Substitutions in a minibinder against a desulfoferrodoxin iron-binding domain

The target was the desulfoferrodoxin ferrous iron-binding domain-containing protein from Candidatus Portnoybacteria.

Target sequence: MLISFPENPEKLTAFEKMHIPAVWLLGSQIKVTVGEKPHLMMPNHFIEWIELYDGEECLARVELRPQQKAEFIVDIGGRVGYFKARALCSQHGLWQSGWR

Starting binder sequence: SKEEEYLQLAAAAVIKAVEAAEEGDDEKFSEYIEEALAYFLAAIKENEDAADYAPPFLEQFENIEKKSEDGSAKNNESYKKAKRIIEKFEKEQ

In silico complex, binder last:
């Protein structure tokens, strides 16, 4: 499955802002949202899952259904790492954040 | 935010409209479509940028039309009105 990329990384469209995961570092927790603008979770068009990585290691994965928010929070304690998120949209494919 | 809450309520109404269409319940379908439109408009009243969500709602409407075997959803007056109104916001972007 190919990862989708923005047409212009410096000026994201509303569509891209709804699909590219956003990673928020909140002390001992990481919150991941899809995306900077919330993706609505409707029948036949919703975020199917979100994954959080530290380098190549998948730290967390959530599988989602319509009416759930496209987000999660995970406690990382004192972990220091290189975090990135991936999310699959049922209609628009796989999207990935930058590194945090 | 308040507009995001309204958008979530609009999405919930669409889910109920899909369920009503699958059951062949035209009265409930009309009710939930009207509710979805009302929440969509309320979201835009709170924040104009909520209009960016017009395409996702229209996509759901197209899906509903494909699943409505006898065309009943396509011909529903509440549905036609909601679709036309939401389409205007897509064009104004």
């Amino acid at each position: 499955m190919l990862i989708s990329f923005p047409e212009n990384p410096e000026k994201l469209t509303a569509f891209e802002k709804m699909h590219i995961p956003a990673v928020w570092l909140l002390g001992s927790q990481i919150k991941v949202t899809v995306g900077e603008k919330p993706h609505l979770m409707m029948p036949n068009h919703f975020i199917e899952w979100i994954e959080l990585y530290d380098g190549e290691e998948c730290l967390a994965r959530v599988e989602l259904r319509p009416q759930q928010k496209a987000e999660f929070i995970v406690d990382i304690g004192g972990r220091v790492g290189y975090f990135k998120a991936r999310a699959l949209c049922s209609q628009h494919g796989l999207w990935q954040s930058g590194w945090r | 935010s308040k507009e995001e809450e309204y958008l979530q309520l609009a999405a919930a109404a669409v889910i109920k409209a899909v369920e009503a269409a699958e059951e062949g319940d035209d009265e409930k379908f009309s009710e939930y479509i009207e509710e979805a439109l009302a929440y969509f408009l309320a979201a835009i009243k709170e924040n104009e940028d909520a209009a960016d969500y017009a395409p996702p709602f229209l996509e759901q409407f197209e899906n509903i039309e494909k699943k409505s075997e006898d065309g009943s959803a396509k011909n529903n007056e509440s549905y036609k009105k909601a679709k036309r109104i939401i389409e205007k916001f897509e064009k104004e972007q």

All structures and binding outcomes here are predictions from modelled interfaces, not measurements.

The first candidate, carrying Gln60Arg and Asn63Thr, had far lower predicted affinity than the starting design, which remained the template. In the binder's third helix, Gln60 had rested against target Met42 and Pro43 and hydrogen-bonded to the Pro43 backbone, while Asn63 only grazed target Asn44. The variant could not be placed reliably, and this comparison could not separate the two substitutions.

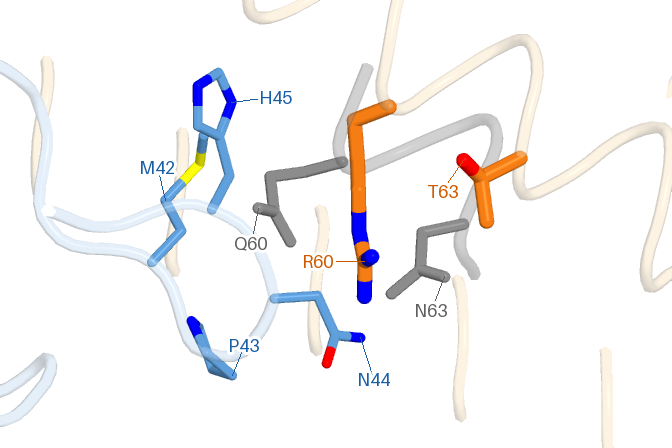
Gln60Arg and Asn63Thr near Met42, Pro43, Asn44 and His45, with old side chains gray, new ones orange and target residues blue. Only one of the repeated predictions is pictured each time, with dashes for its possible hydrogen bonds; the description keeps to bonds found in a majority of the models.

With Gln60Arg alone, the modelled association seemed to deteriorate sharply. Again no dependable arrangement emerged, so arginine was enough to cause a large loss. Its length and positive charge probably suited this stretch of target loop poorly.

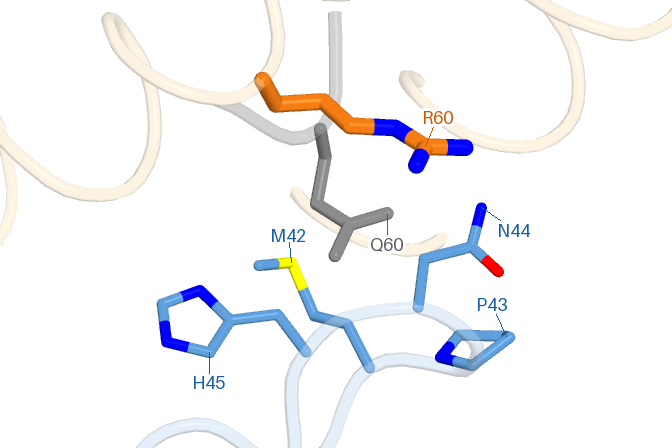
Gln60Arg beside target Met42, Pro43, Asn44 and His45.

In simulations of the complex, the Glu4Ala variant was predicted to bind about as favorably as the template. Glu4, in the first helix, had leaned on target Pro38; alanine made no lasting contact, and binder Gln60 lost its hold on Pro43. The glutamate apparently contributed little, and the template was retained.

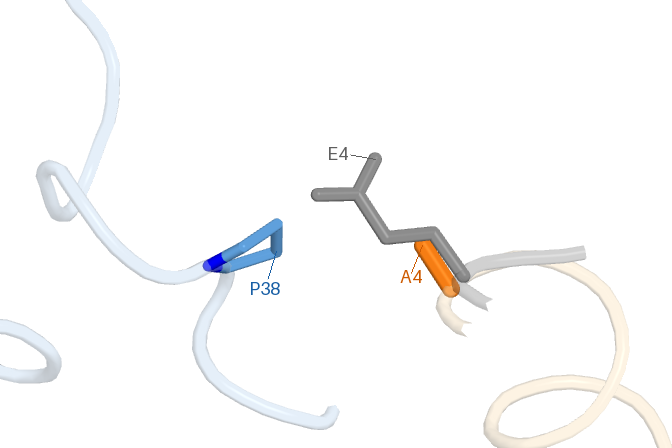
Glu4Ala beside target Pro38.

The binder with Ile15Ala was predicted to be a hit comparable to the template and was not adopted. Ile15, also in the first helix, had touched target Pro43 and Gln67, whereas alanine reached only Pro43. Binder Glu59 and Gln60 also stopped packing against His45 and Pro43, respectively. At this stage, a large side chain at position 15 seemed dispensable.

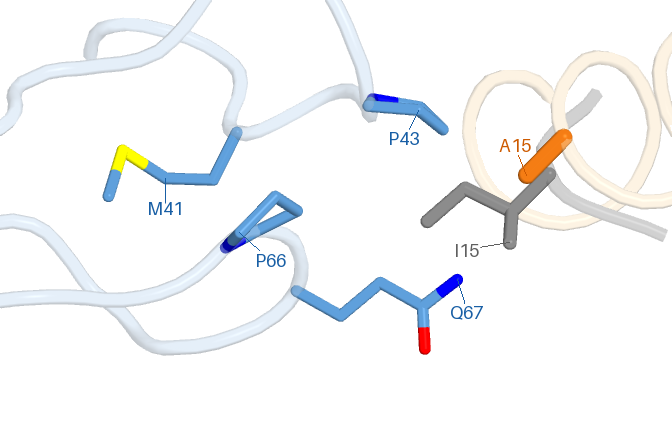
Ile15Ala among target Met41, Pro43, Pro66 and Gln67.

Variant Gln60Glu had far higher predicted affinity and became the template. Glutamate stayed against target Met42 but exchanged Pro43 for Asn44, hydrogen-bonding to that side chain and to the backbone of Asn44 and His45. Elsewhere on the binder, Val18 met Pro43, Asn63 hydrogen-bonded to Gln91, and Glu59 gained a hydrogen bond to His92 while ceasing to pack on His45. A carboxylate accepts hydrogen bonds through both oxygens, so this loop probably offered donors that glutamate could use better than glutamine, and arginine not at all.

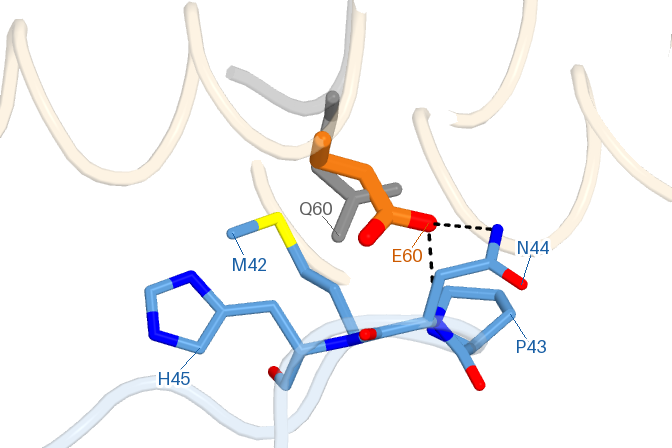
Gln60Glu beside target Met42, Pro43, Asn44 and His45.

With Tyr53Pro and Glu60Pro, the computed association seemed to worsen greatly, and the binder's position became uncertain. Tyr53 had lain against target Met18, Pro38 and Leu40 and hydrogen-bonded to the Pro38 backbone. Proline could reproduce neither that bond nor those of Glu60, and two prolines may also have distorted the third helix.

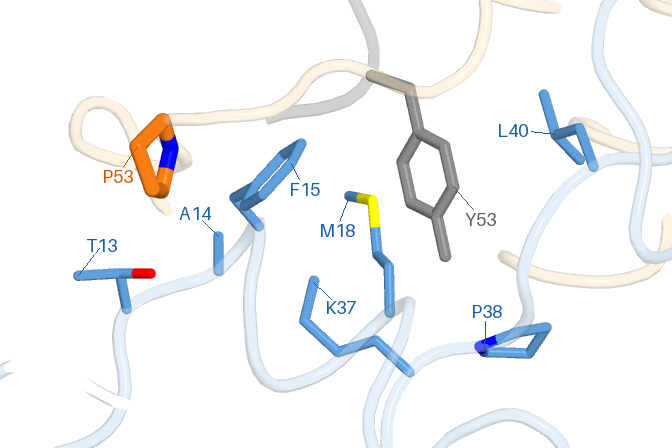
Tyr53Pro laid onto the earlier design's pose, near target Ala14, Met18, Lys37, Pro38 and Leu40.

The candidate combining Val18Ile and Phe57Tyr was computed to bind far less favorably than the template. Ile18 touched target Pro43 as valine had, but Tyr57 kept only Leu40 of the Leu40 and Met42 pair that phenylalanine had covered. Binder Ala11 lost both of those residues, and Ile15 lost Pro66. A hydroxyl on this nonpolar patch may have displaced the first helix, although the extra bulk at position 18 could also have done so.

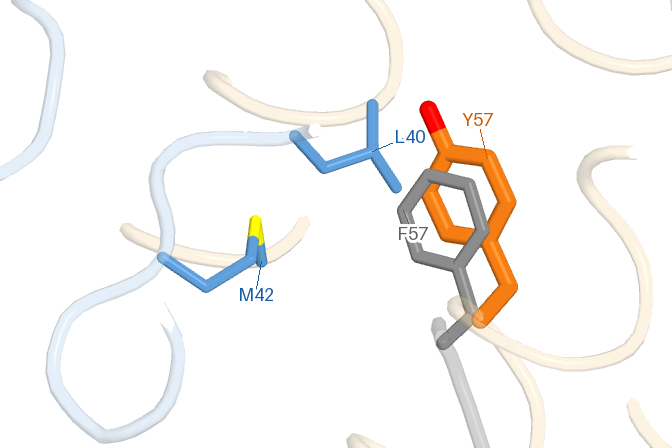
Phe57Tyr beside target Leu40 and Met42.

The binder with Glu59Asn was a weaker predicted hit than the template. Glu59, in the third helix, had hydrogen-bonded to target His45 and His92; the shorter, neutral asparagine bonded to Gln91 instead. Binder Ala11, Ile15 and Val18 also parted from Leu40, Pro66 and Pro43, respectively, suggesting that the link to the histidines helped to seat the whole binder.

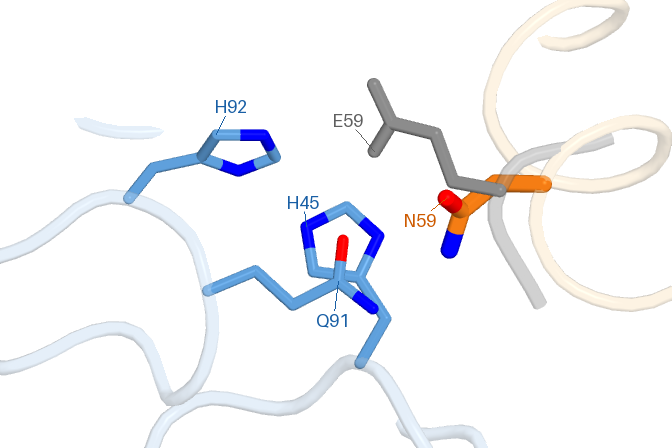
Glu59Asn near target His45, Gln91 and His92.

Variant Ala11Trp had far lower predicted affinity than the template and yielded no credible complex. Ala11 had fitted against target Leu40 and Met42 from the first helix. Where a methyl group already reached the target, there was probably no room for an indole ring.

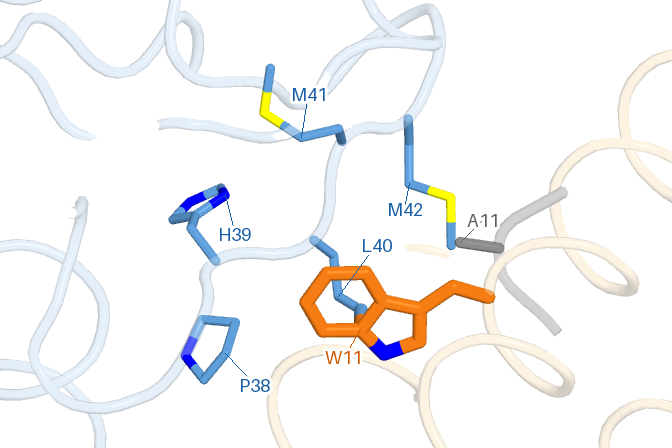
Ala11Trp near target Pro38, His39, Leu40, Met41 and Met42.

With Glu4Ile, the modelled association seemed to improve, and this candidate became the template. Isoleucine rested on target Pro38, as glutamate had, with no new partner to explain the gain. A branched hydrocarbon plausibly matched the nonpolar proline ring better than a charged side chain did, while providing the reach that alanine lacked.

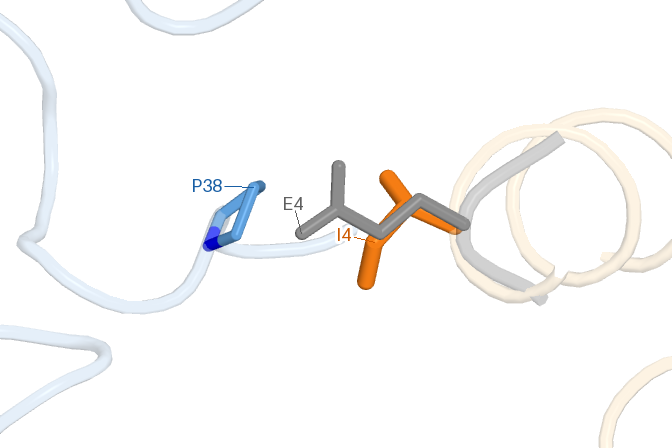
Glu4Ile beside target Pro38.

In simulations, the variant carrying Ile15Phe and Asp49Lys was predicted to bind less favorably than the template. Phe15 kept the isoleucine's contacts with target Pro43, Pro66 and Gln67, and binder Glu60 gained Pro43, but Val14 lost Met42. Asp49, in the third helix, had just brushed target Lys37, whereas lysine found no consistent partner. Crowding by the ring or repulsion between the lysines could have accounted for the decline.

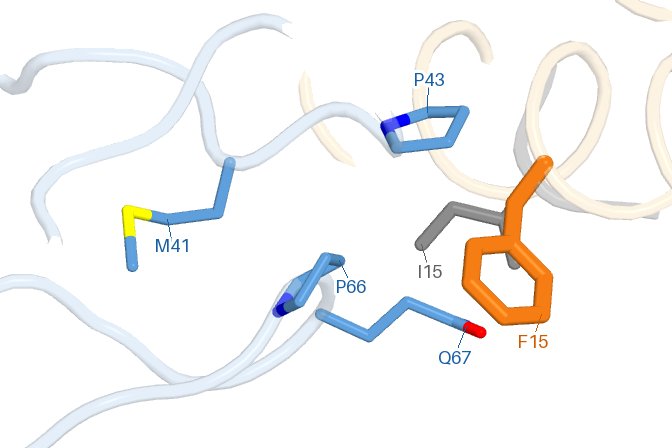
Ile15Phe among target Met41, Pro43, Pro66 and Gln67.

The binder with Glu59Asn, now made on the Ile4 template, was again predicted to be a weaker hit. A hydrogen bond to target His92 gave way to one with Gln91, and binder Asn63 lost its own bond to Gln91. Ile15 and Val18 once more withdrew from Pro66 and Pro43. Gln91 thus appeared a poor replacement for histidine as the partner of position 59.

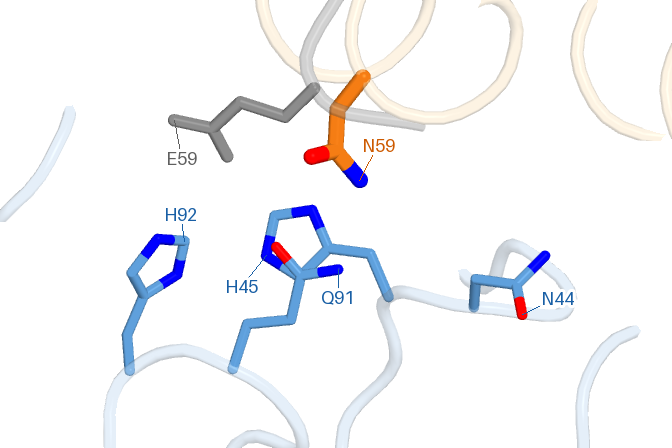
Glu59Asn near target Asn44, His45, Gln91 and His92.

The variant with Val18Thr and Glu59Asp had lower predicted affinity than the template. Thr18 preserved the contact with target Pro43, which binder Glu60 now also touched. Asp59, however, scarcely reached His45 and His92, and binder Asn63 lost its bond to Gln91. This suggested that glutamate's length mattered even when the charge was kept, although the polar threonine may have shared responsibility.

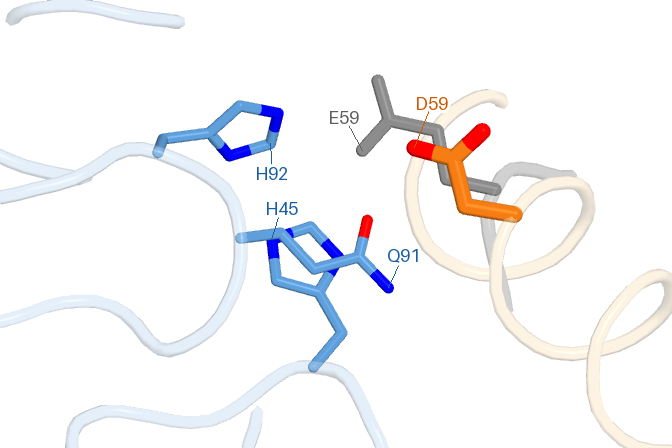
Glu59Asp near target His45, Gln91 and His92.

With Ala38Ser and Phe57Leu, the computed association seemed to strengthen, and both substitutions entered the template. Binder position 38, in the second helix, had no persistent target contact before or after. Leu57 covered target Leu40 and Met42 just as phenylalanine had. The smaller aliphatic side chain may have fitted more comfortably, but the contacts did not explain the gain, and neither substitution was tested alone.

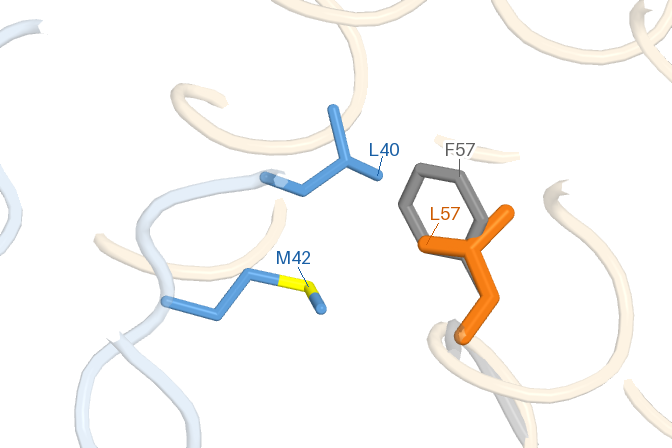
Phe57Leu beside target Leu40 and Met42.

The Tyr53Met variant was predicted to bind far less favorably than the template, with no trustworthy placement on the target. Methionine was hydrophobic but lacked the flat ring that had spanned target Met18, Pro38 and Leu40, as well as a hydroxyl for the Pro38 backbone. Together with the earlier proline candidate, this pointed to tyrosine as an anchor.

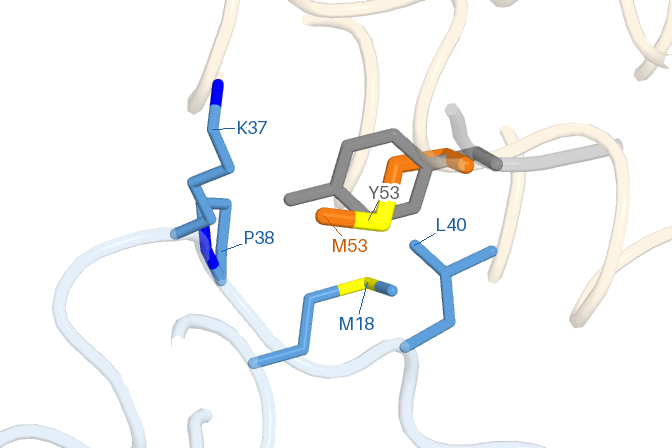
Tyr53Met near target Met18, Lys37, Pro38 and Leu40.

The binder with Ile4Phe was predicted to be a much weaker hit than the template. Phenylalanine kept target Pro38 and extended to Leu40, but binder Ala11 lost Leu40 and Val14 lost Met42. The ring probably propped the first helix away from the target, gaining contact locally at its neighbors' expense.

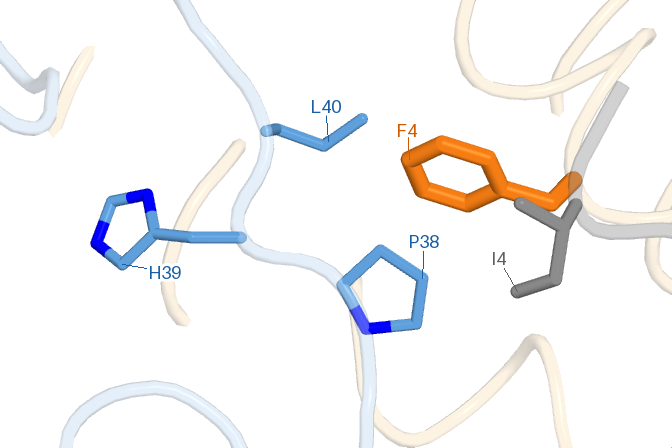
Ile4Phe beside target Pro38, His39 and Leu40.

The best design overall carried Glu4Ile, Ala38Ser, Phe57Leu and Gln60Glu. It was predicted to bind far better than the starting design, through a confidently modelled interface.

Final binder sequence: SKEIEYLQLAAAAVIKAVEAAEEGDDEKFSEYIEEALSYFLAAIKENEDAADYAPPLLEEFENIEKKSEDGSAKNNESYKKAKRIIEKFEKEQ

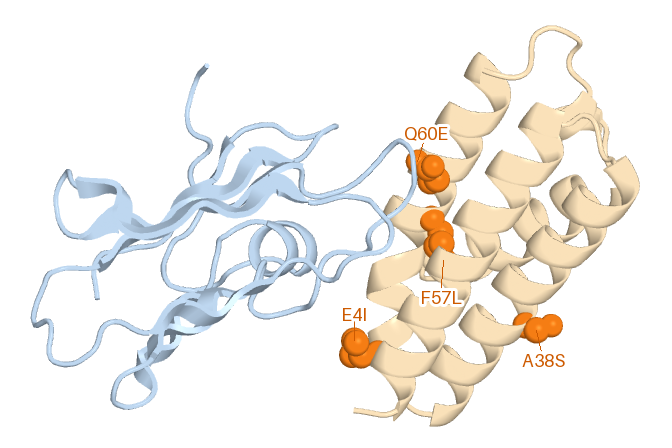
The final complex, with the target pale blue, the binder pale orange and side chains that differ from the start as orange spheres.

The predictions favored closely fitted nonpolar side chains along the target loop from Pro38 to Pro43. On the binder, this meant isoleucine at position 4 against Pro38, a small residue at 11 and leucine at 57 against Leu40 and Met42, with the leucine supported only in combination with Ser38. Val14, Ile15 and Val18 completed the surface over Met42, Pro43 and Pro66, although position 15 had tolerated alanine early on. Tyrosine was favored at 53, where it joined nonpolar packing to a backbone hydrogen bond, next to an untested salt bridge between binder Asp52 and target Lys37.

At the polar end of the site, the predictions favored glutamate at binder position 60 for target Asn44 and the His45 backbone, and glutamate at 59 for His92. Binder Asn63 and Lys67 added hydrogen bonds to Gln91 and Asn44, respectively. The models argued against arginine at 60, shorter side chains at 59, replacement of Tyr53, prolines in the third helix and bulky aromatic rings at 4 or 11. Tyrosine at 57, phenylalanine at 15, lysine at 49 and changes to Val18 were also disfavored, but only as members of paired substitutions.